# Fitting a minibinder to a DUF721 protein

A surface that mixes hydrocarbon with charge poses two problems for a binder: nonpolar groups must be covered closely, and polar groups stripped of water need new partners. This site on a DUF721 domain-containing protein from Ilumatobacteraceae posed both, with aliphatic and aromatic side chains lying among serines and charged residues on a mostly helical surface.

Target sequence: MTSQDRDPVSISESVNSVVNALFGPGGASVGGVFGQWEEVVGDQVAAHVRPIRLDGTHLVVEVDDPAWATQVEFLSSTIISRVSEVVGATIDRIEITVGRPT

Starting binder: SERERRIRERVEELIRENLALLAEAVRVARELRRAGAMSPELVRELEDARDLYEAAYEDPVYSEEAVRVYARDRRILRFILDALRRRLRAAQ

Modelled complex:
């Protein structure tokens, strides 16, 4: 007897079309890679590395520093495993872009 | 209990944060619509989501599950807002 009388209301279903328009078809699950990113990569990595698009099995991330591009390459197989484990999604490639947000 | 108090505080914090993120997302989405860069249907979806969270703030679910759901929602809203802001800068 561990369930509550009612389920918490989630935004995820209400914004599916917005997520698809902003993140592309590969971002299909709002509870997927984008919603669980910090759980997938941890807070420290998430502070410097952001998912910007998921195109089928091709994840595109943006890093804020070229040194973090090297780190993401080193961590690629770990990130792919974590996405499968946490999200249930299959990633076969991570593309890295370097941005200068202000 | 202390655990119940922490859950209540966390839920209330998350709901407030999500409402603030939604208000800002709606504002940016309306600017994009005016610039011809976002459909009216998508703007209405964000407005409806804001209204939904306003109702949730009136009568929240207080549980560890609710904390997880609302925290996931916060991450989604942060990504949405960040993407909207990037598009608005590109449209200006």
């Amino acid at each position: 007897m561990t369930s509550q009388d009612r389920d918490p209301v989630s935004i995820s279903e209400s914004v599916n079309s917005v997520v698809n328009a902003l993140f592309g078809p590969g971002g299909a699950s709002v509870g997927g890679v984008f919603g669980q990113w910090e759980e997938v990569v941890g807070d420290q990595v998430a502070a410097h590395v952001r998912p910007i698009r998921l195109d089928g099995t091709h994840l595109v991330v943006e890093v804020d520093d070229p040194a973090w591009a090297t780190q993401v390459e080193f961590l690629s197989s770990t990130i792919i495993s974590r996405v499968s484990e946490v999200v249930g999604a299959t990633i076969d490639r991570i593309e890295i872009t370097v941005g200068r947000p202000t | 209990s202390e655990r119940e108090r922490r859950i209540r505080e966390r839920v209330e914090e998350l709901i407030r944060e999500n409402l603030a993120l939604l208000a800002e997302a709606v504002r940016v989405a309306r600017e994009l619509r005016r610039a011809g860069a976002m459909s009216p249907e998508l703007v209405r979806e964000l407005e409806d989501a804001r209204d939904l969270y306003e109702a949730a703030y009136e009568d929240p679910v207080y549980s560890e599950e609710a904390v997880r759901v609302y925290a996931r929602d916060r991450r989604i809203l942060r990504f949405i807002l960040d993407a909207l802001r990037r598009r608005l800068r590109a449209a200006q």

The 92-residue minibinder met the site with helices 2 and 3 and the loop between them. Each variant was made from the best design up to that point, called the parent sequence. None of these binders was made or assayed, so all structures and binding effects are predictions.

## 1. Pro60, Arg72 and Leu77

Methionine in place of Pro60, leucine in place of Arg72 and valine in place of Leu77 were together predicted to be tolerated. In the loop, methionine only grazed the target's Arg6, as proline had. On helix 3, the shorter residues at 72 and 77 nearly lost contact with target Gly35 and Ile11, respectively. New packing elsewhere, against target Val18, may have compensated. The starting design remained the parent sequence.

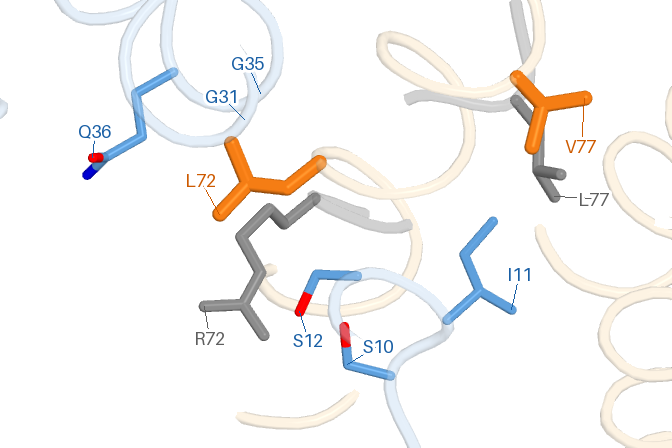
Leucine in place of Arg72 and valine in place of Leu77, with old side chains gray, new ones orange, and target residues, including Ile11 and Gly35, blue. In every panel, a dashed line is a polar contact in that particular model; the text follows the consensus of the predictions, so the two can differ.

## 2. Phe79

Tyrosine in place of Phe79, on helix 3, left predicted affinity about level. The ring still lay against target Phe23 and Phe34, and now also reached Arg50 and Pro51, hydrogen-bonding to the latter's backbone. That bond may only have repaid the cost of taking a hydroxyl out of water. The swap was not kept.

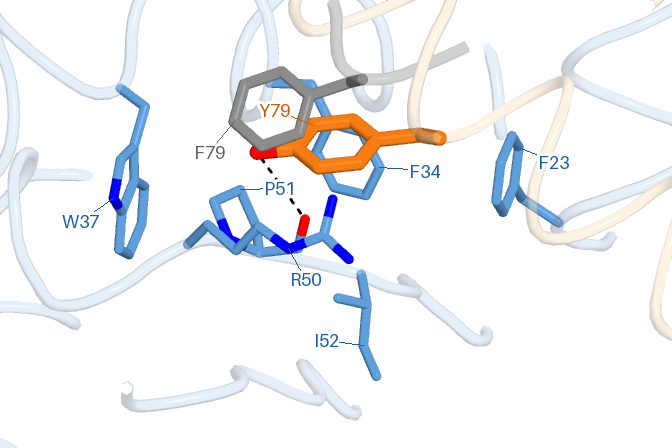
Tyrosine in place of Phe79, with target Phe23, Phe34, Arg50 and Pro51.

## 3. Ile76

Valine in place of Ile76 was predicted to be tolerated. Shortening this helix 3 side chain by one carbon removed its packing against target Gly35 and left it without a consistent partner, suggesting that isoleucine had contributed little. The parent sequence stood.

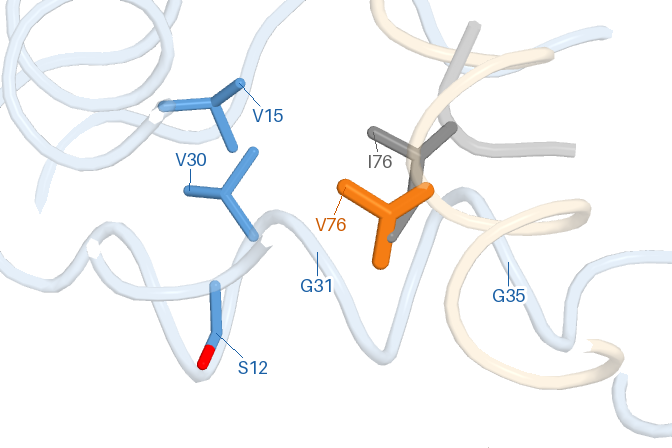
Valine in place of Ile76, with target Val15, Gly31 and Gly35.

## 4. Asp73

With asparagine in place of Asp73, predicted affinity hardly changed. On helix 3, aspartate had hydrogen-bonded to target Ser10 and the Ile11 backbone. The neutral amide bonded to the backbone of target Val9 and Ile11, so the negative charge appeared dispensable. Aspartate was nevertheless retained.

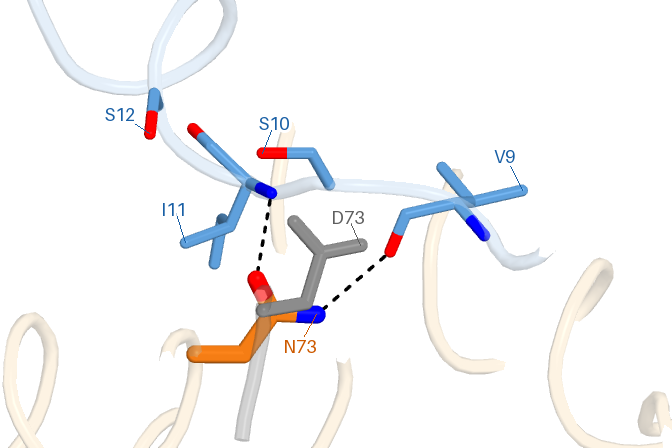
Asparagine in place of Asp73, with target Val9 through Ser12.

## 5. Leu77

Isoleucine in place of Leu77 was predicted to be neutral. Both isomers rested against target Ile11 from helix 3, and this hydrophobic contact seemed indifferent to where the side chain branched. Leucine stayed.

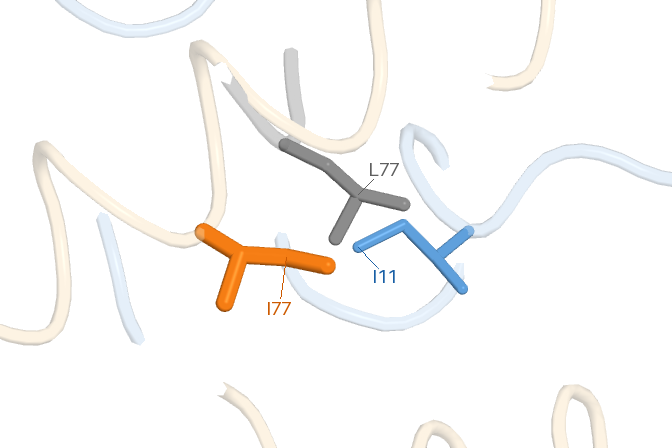
Isoleucine in place of Leu77, beside target Ile11.

## 6. Arg87

Tyrosine in place of Arg87 made little difference to predicted affinity. Near the end of helix 3, arginine had touched target Leu22 and hydrogen-bonded to the Ala21 backbone. The variant could not be positioned reliably on the target, so contacts offered no explanation. It was set aside.

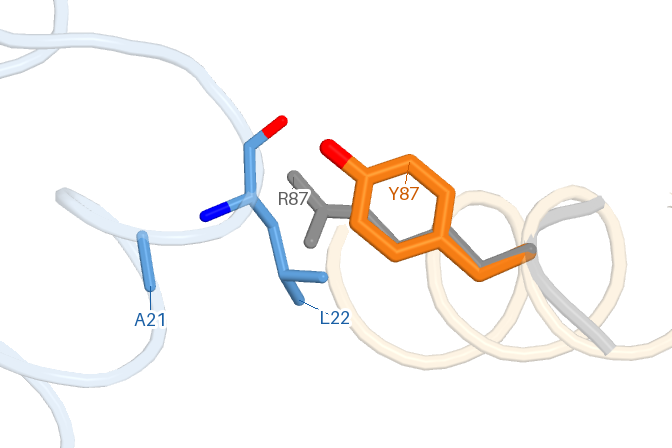
Tyrosine in place of Arg87, overlaid on the parent's pose near target Ala21 and Leu22.

## 7. Leu52, Asp59 and Val61

Glutamate in place of Leu52, serine in place of Asp59 and isoleucine in place of Val61 were predicted to be tolerated as a group. Binder Leu52, on helix 2, had covered target Val9. In the loop, Asp59 had formed a salt bridge with target Arg6, and Val61 had touched target Arg6 and Pro8. Serine cannot form that ion pair, which suggested it was not essential, although the variant's placement was uncertain. None of the swaps was kept.

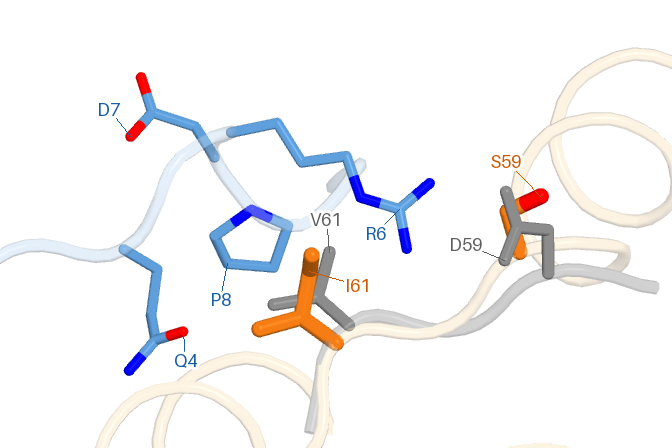
Isoleucine in place of Val61 and serine in place of Asp59, overlaid on the parent's pose near target Arg6 and Pro8.

## 8. Ser63

Glycine in place of Ser63 left predicted affinity essentially unchanged. Glycine allows a backbone more freedom, but neither residue made lasting contact with the target from this loop position. The parent sequence kept its serine.

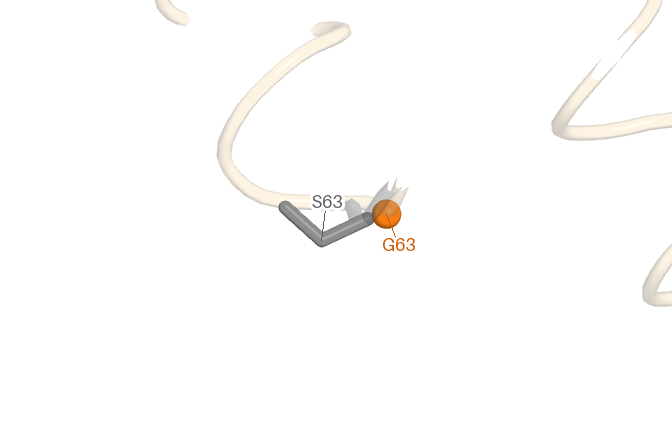
Glycine in place of Ser63, with the parent overlaid on the variant's pose and no target residue near enough to draw.

## 9. Arg72, Arg75 and Leu84

With leucine in place of both Arg72 and Arg75, and tyrosine in place of Leu84, predicted affinity decreased. Along helix 3, both arginines had met target Gly35, Arg75 through a backbone hydrogen bond, while Leu84 had packed against target Leu22. The new contacts could not be assigned confidently. Because leucine at 72 had been tolerated in variant 1, a lost polar bond at 75 or crowding at 84 seemed likelier causes. The variant was dropped.

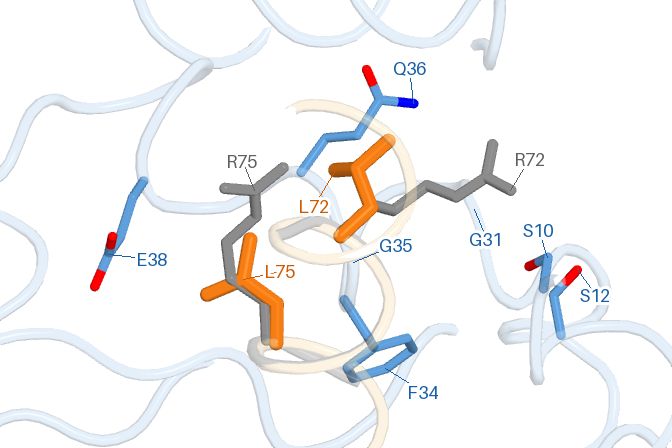
Leucine in place of Arg72 and Arg75, overlaid on the parent's pose near target Gly35 and Glu38.

## 10. Arg86

Lysine in place of Arg86 was predicted to be tolerated. Arginine had merely brushed target Ile52 from helix 3, and lysine preserved the charge without finding a regular partner. Apparently little was at stake, and the parent sequence was unchanged.

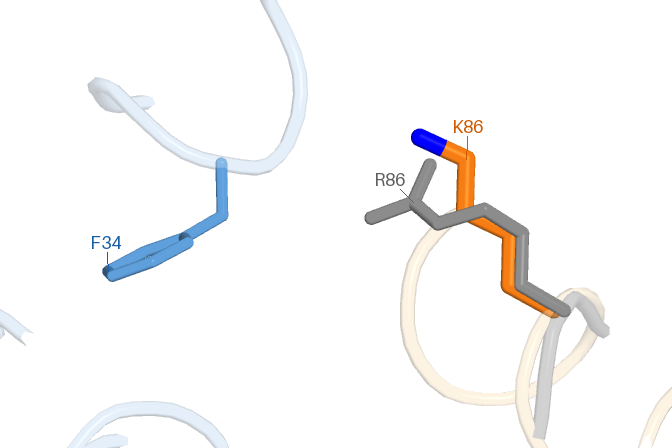
Lysine in place of Arg86, with target Phe34 and the parent overlaid on the variant's pose.

## 11. Leu77, Ile80 and Arg86

Lysine in place of Leu77, phenylalanine in place of Ile80 and methionine in place of Arg86 were jointly predicted to be damaging. On helix 3, Leu77 had faced target Ile11, and Ile80 had faced target Val15 and Val19. A charge and a bulky ring may have fitted these aliphatic surfaces poorly, but no dependable binding geometry emerged and no swap could be singled out. All were discarded.

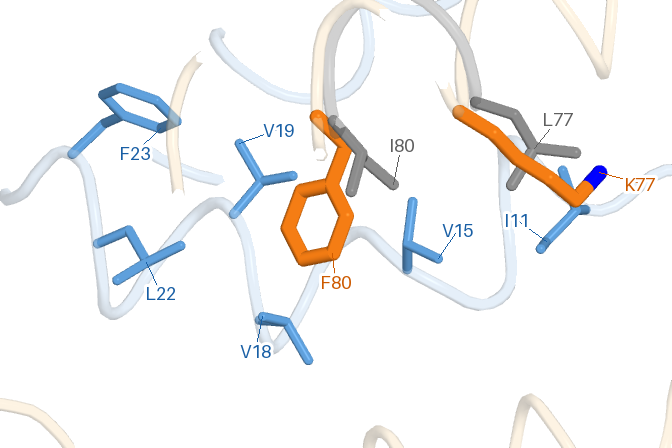
Phenylalanine in place of Ile80 and lysine in place of Leu77, with target Ile11, Val15 and Val19.

## 12. Leu42, Ile76 and Arg86

Lysine in place of Leu42, glutamate in place of Ile76 and phenylalanine in place of Arg86 decreased predicted affinity. Leu42 on helix 2 had touched target Ala21, and Ile76 on helix 3 had touched target Gly35. Neither partner offers a countercharge, so burying lysine or glutamate could have been costly. The variant's position was too uncertain to check this or to judge the phenylalanine. The parent sequence was retained.

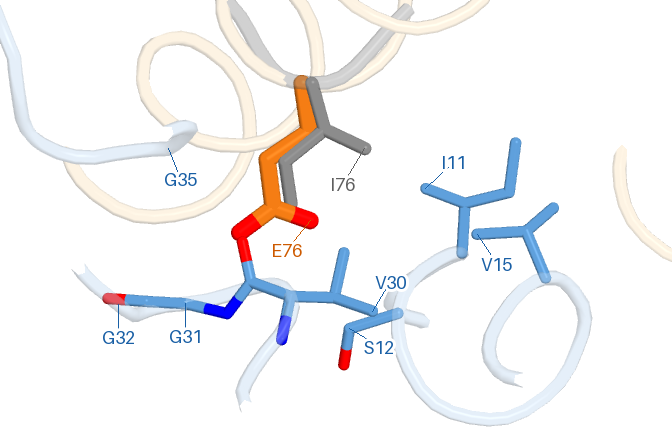
Glutamate in place of Ile76, overlaid on the parent's pose near target Val15 and Gly35.

## 13. Ile76

Leucine in place of Ile76 was predicted to be advantageous. Where isoleucine had packed only against target Gly35, leucine also reached Val15 and Phe34. Elsewhere, binder Leu42 gained contact with target Leu22, while binder Asp73 lost its hydrogen bond to target Ser10.

Leucine branches farther from the backbone than isoleucine or valine and generally suits helices better. Its shape probably let it fill nonpolar space that those residues had missed and that glutamate would suit poorly. This variant became the parent sequence.

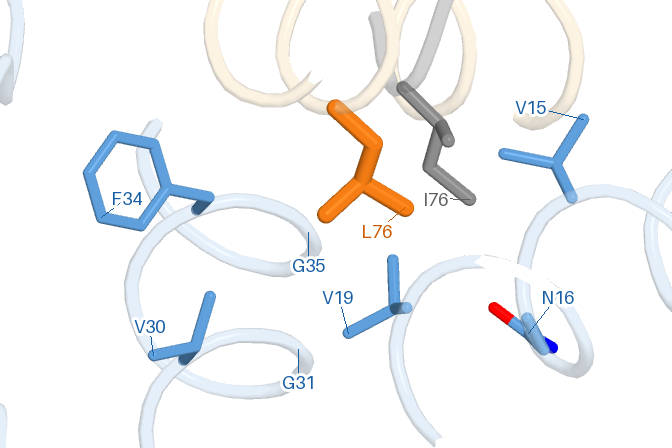
Leucine in place of Ile76, with target Val15, Phe34 and Gly35.

## 14. Tyr53, Val61 and Arg72

Histidine in place of Tyr53, arginine in place of Val61 and phenylalanine in place of Arg72 left predicted affinity much the same. The binder shifted on the target. From helix 2, His53 added target Val9 and Ser10 to tyrosine's Ile11 contact, and in the loop Arg61 gained a bond to the target's Arg6 backbone. Binder Phe72 spread across target Ser12, Gly31, Gly32, Gly35 and Gln36, but lacked arginine's hydrogen bond to the Gly35 backbone. Gains and losses perhaps cancelled, and the swaps were not adopted.

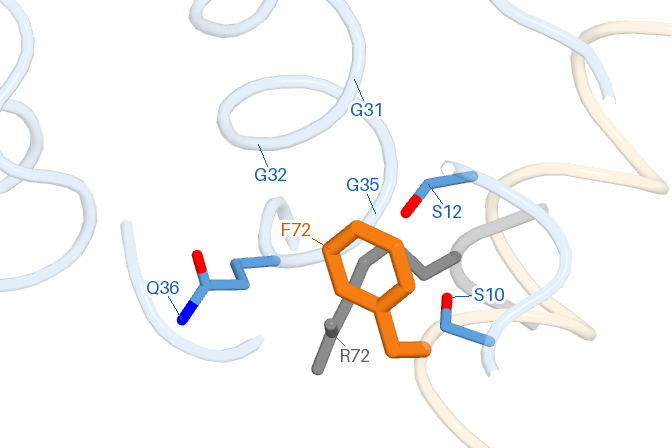
Phenylalanine in place of Arg72, with target Ser12, Gly31, Gly35 and Gln36.

## 15. Leu42, Ala49 and Phe79

With phenylalanine in place of Leu42, valine in place of Ala49 and alanine in place of Phe79, predicted affinity increased greatly. On helix 2, Phe42 kept leucine's contacts with target Ala21 and Leu22 and added Val18, while Val49 settled against target Ser14, which alanine had scarcely reached. On helix 3, Ala79 retained only target Phe34, giving up Phe23, Val30, Ile52 and Arg53.

Adding bulk to one helix while trimming the other may have seated the pair better, although the separate contributions were unknown. All three swaps entered the parent sequence.

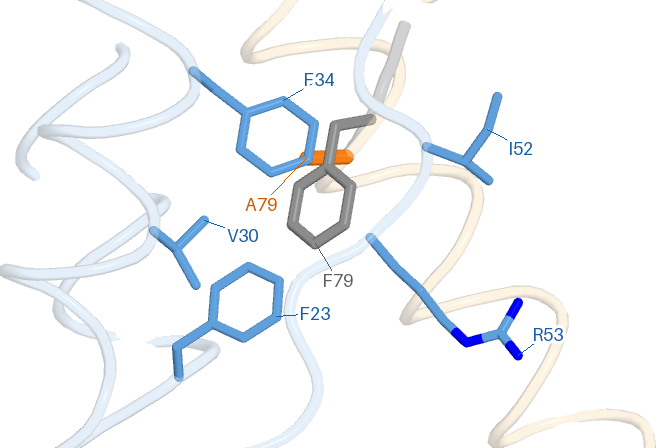
Alanine in place of Phe79, with target Phe23, Val30, Phe34, Ile52 and Arg53.

## 16. Tyr53, Arg72 and Asp73

Phenylalanine in place of Tyr53, glutamate in place of Arg72 and asparagine in place of Asp73 were predicted to be severely damaging. The binder moved, and position 53 traded target Val15 for Val9 and Ser10. Positions 72 and 73 both lost hydrogen bonds to target Ser12, and Glu72 lay near the target's Glu38.

Repulsion between these carboxylates was a plausible cause, since uncharged replacements at 72 and asparagine at 73 had been tolerated. Those results came from earlier parents, however, so the cause remained unsettled. The variant was discarded.

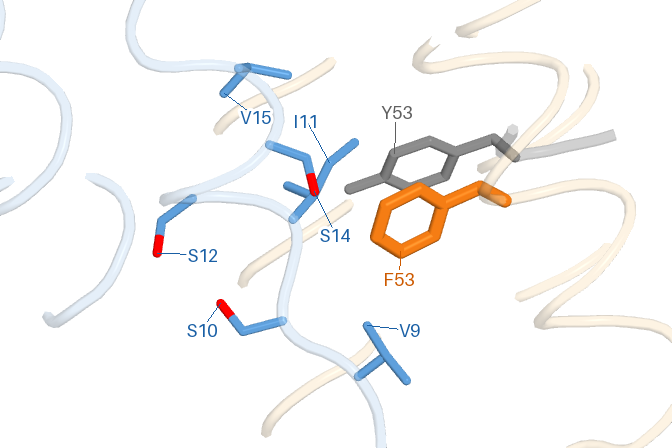
Phenylalanine in place of Tyr53, with target Val9, Ser10, Ile11 and Val15.

## 17. Val26, Ala35 and Arg75

Isoleucine in place of Val26, leucine in place of Ala35 and tyrosine in place of Arg75 increased predicted affinity. On helix 3, arginine had packed against target Phe34 and Trp37, bonded to the Phe34 backbone and formed a salt bridge with Glu38. Tyrosine kept both aromatic neighbors, added packing against target Glu38 and Pro51, and hydrogen-bonded to Glu38. A ring with a polar tip seemed well matched to this mixed surface.

Binder positions 26 and 35, on helix 1, had no persistent target contact before or after, but might have helped through the binder's own fold. All three swaps were carried forward.

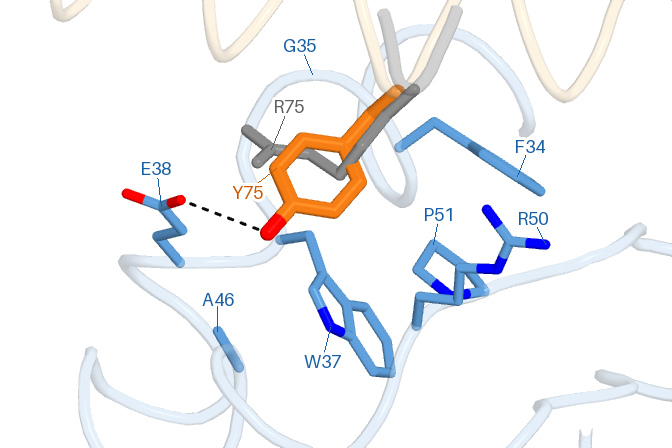
Tyrosine in place of Arg75, with target Phe34, Trp37, Glu38 and Pro51.

## What the target asks of a binder

Variant 17 was the best design overall: SERERRIRERVEELIRENLALLAEAIRVARELRRLGAMSPEFVRELEDVRDLYEAAYEDPVYSEEAVRVYARDRYLLRAILDALRRRLRAAQ

It differed from the start by Ile26, Leu35, Phe42, Val49, Tyr75, Leu76 and Ala79. Its predicted affinity was far higher, and its interface was modelled with confidence.

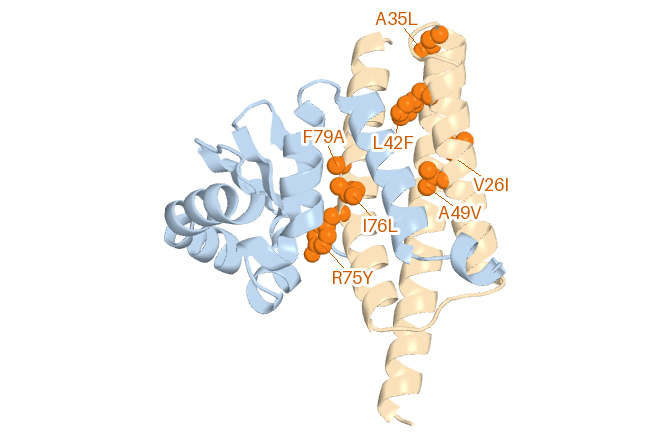
The final complex, with the target pale blue, the binder pale orange and side chains that differ from the start as orange spheres.

The predictions favor closely fitted nonpolar side chains along the target's helical surface. Binder Phe42, Leu46, Ile80, Ala83 and Leu84 covered the stretch from target Val18 to Phe23, and binder Leu76 bridged target Val15 and Phe34. Leucine at 76 was the only gain traced to a single swap. A ring at 42, valine at 49 and a small residue at 79 were favored as a set, and tyrosine at 75 alongside the helix 1 swaps.

Around this core, binder Leu52 and Tyr53 covered target Ile11, while binder Val61, Ala66, Val69 and Tyr70 gathered around target Pro8. Polar side chains at binder positions 45 and 73 supplied hydrogen bonds to target Ser17 and Ser12.

The warnings are less certain because they came from combined swaps. The predictions disfavor charges at the nonpolar binder positions 42, 76 and 77, an acid at 72, and possibly leucine at 75 or large rings at 80 and 84. Overall, they favor hydrocarbon of fitting shape at the center of the interface and compatible polar groups at its edges.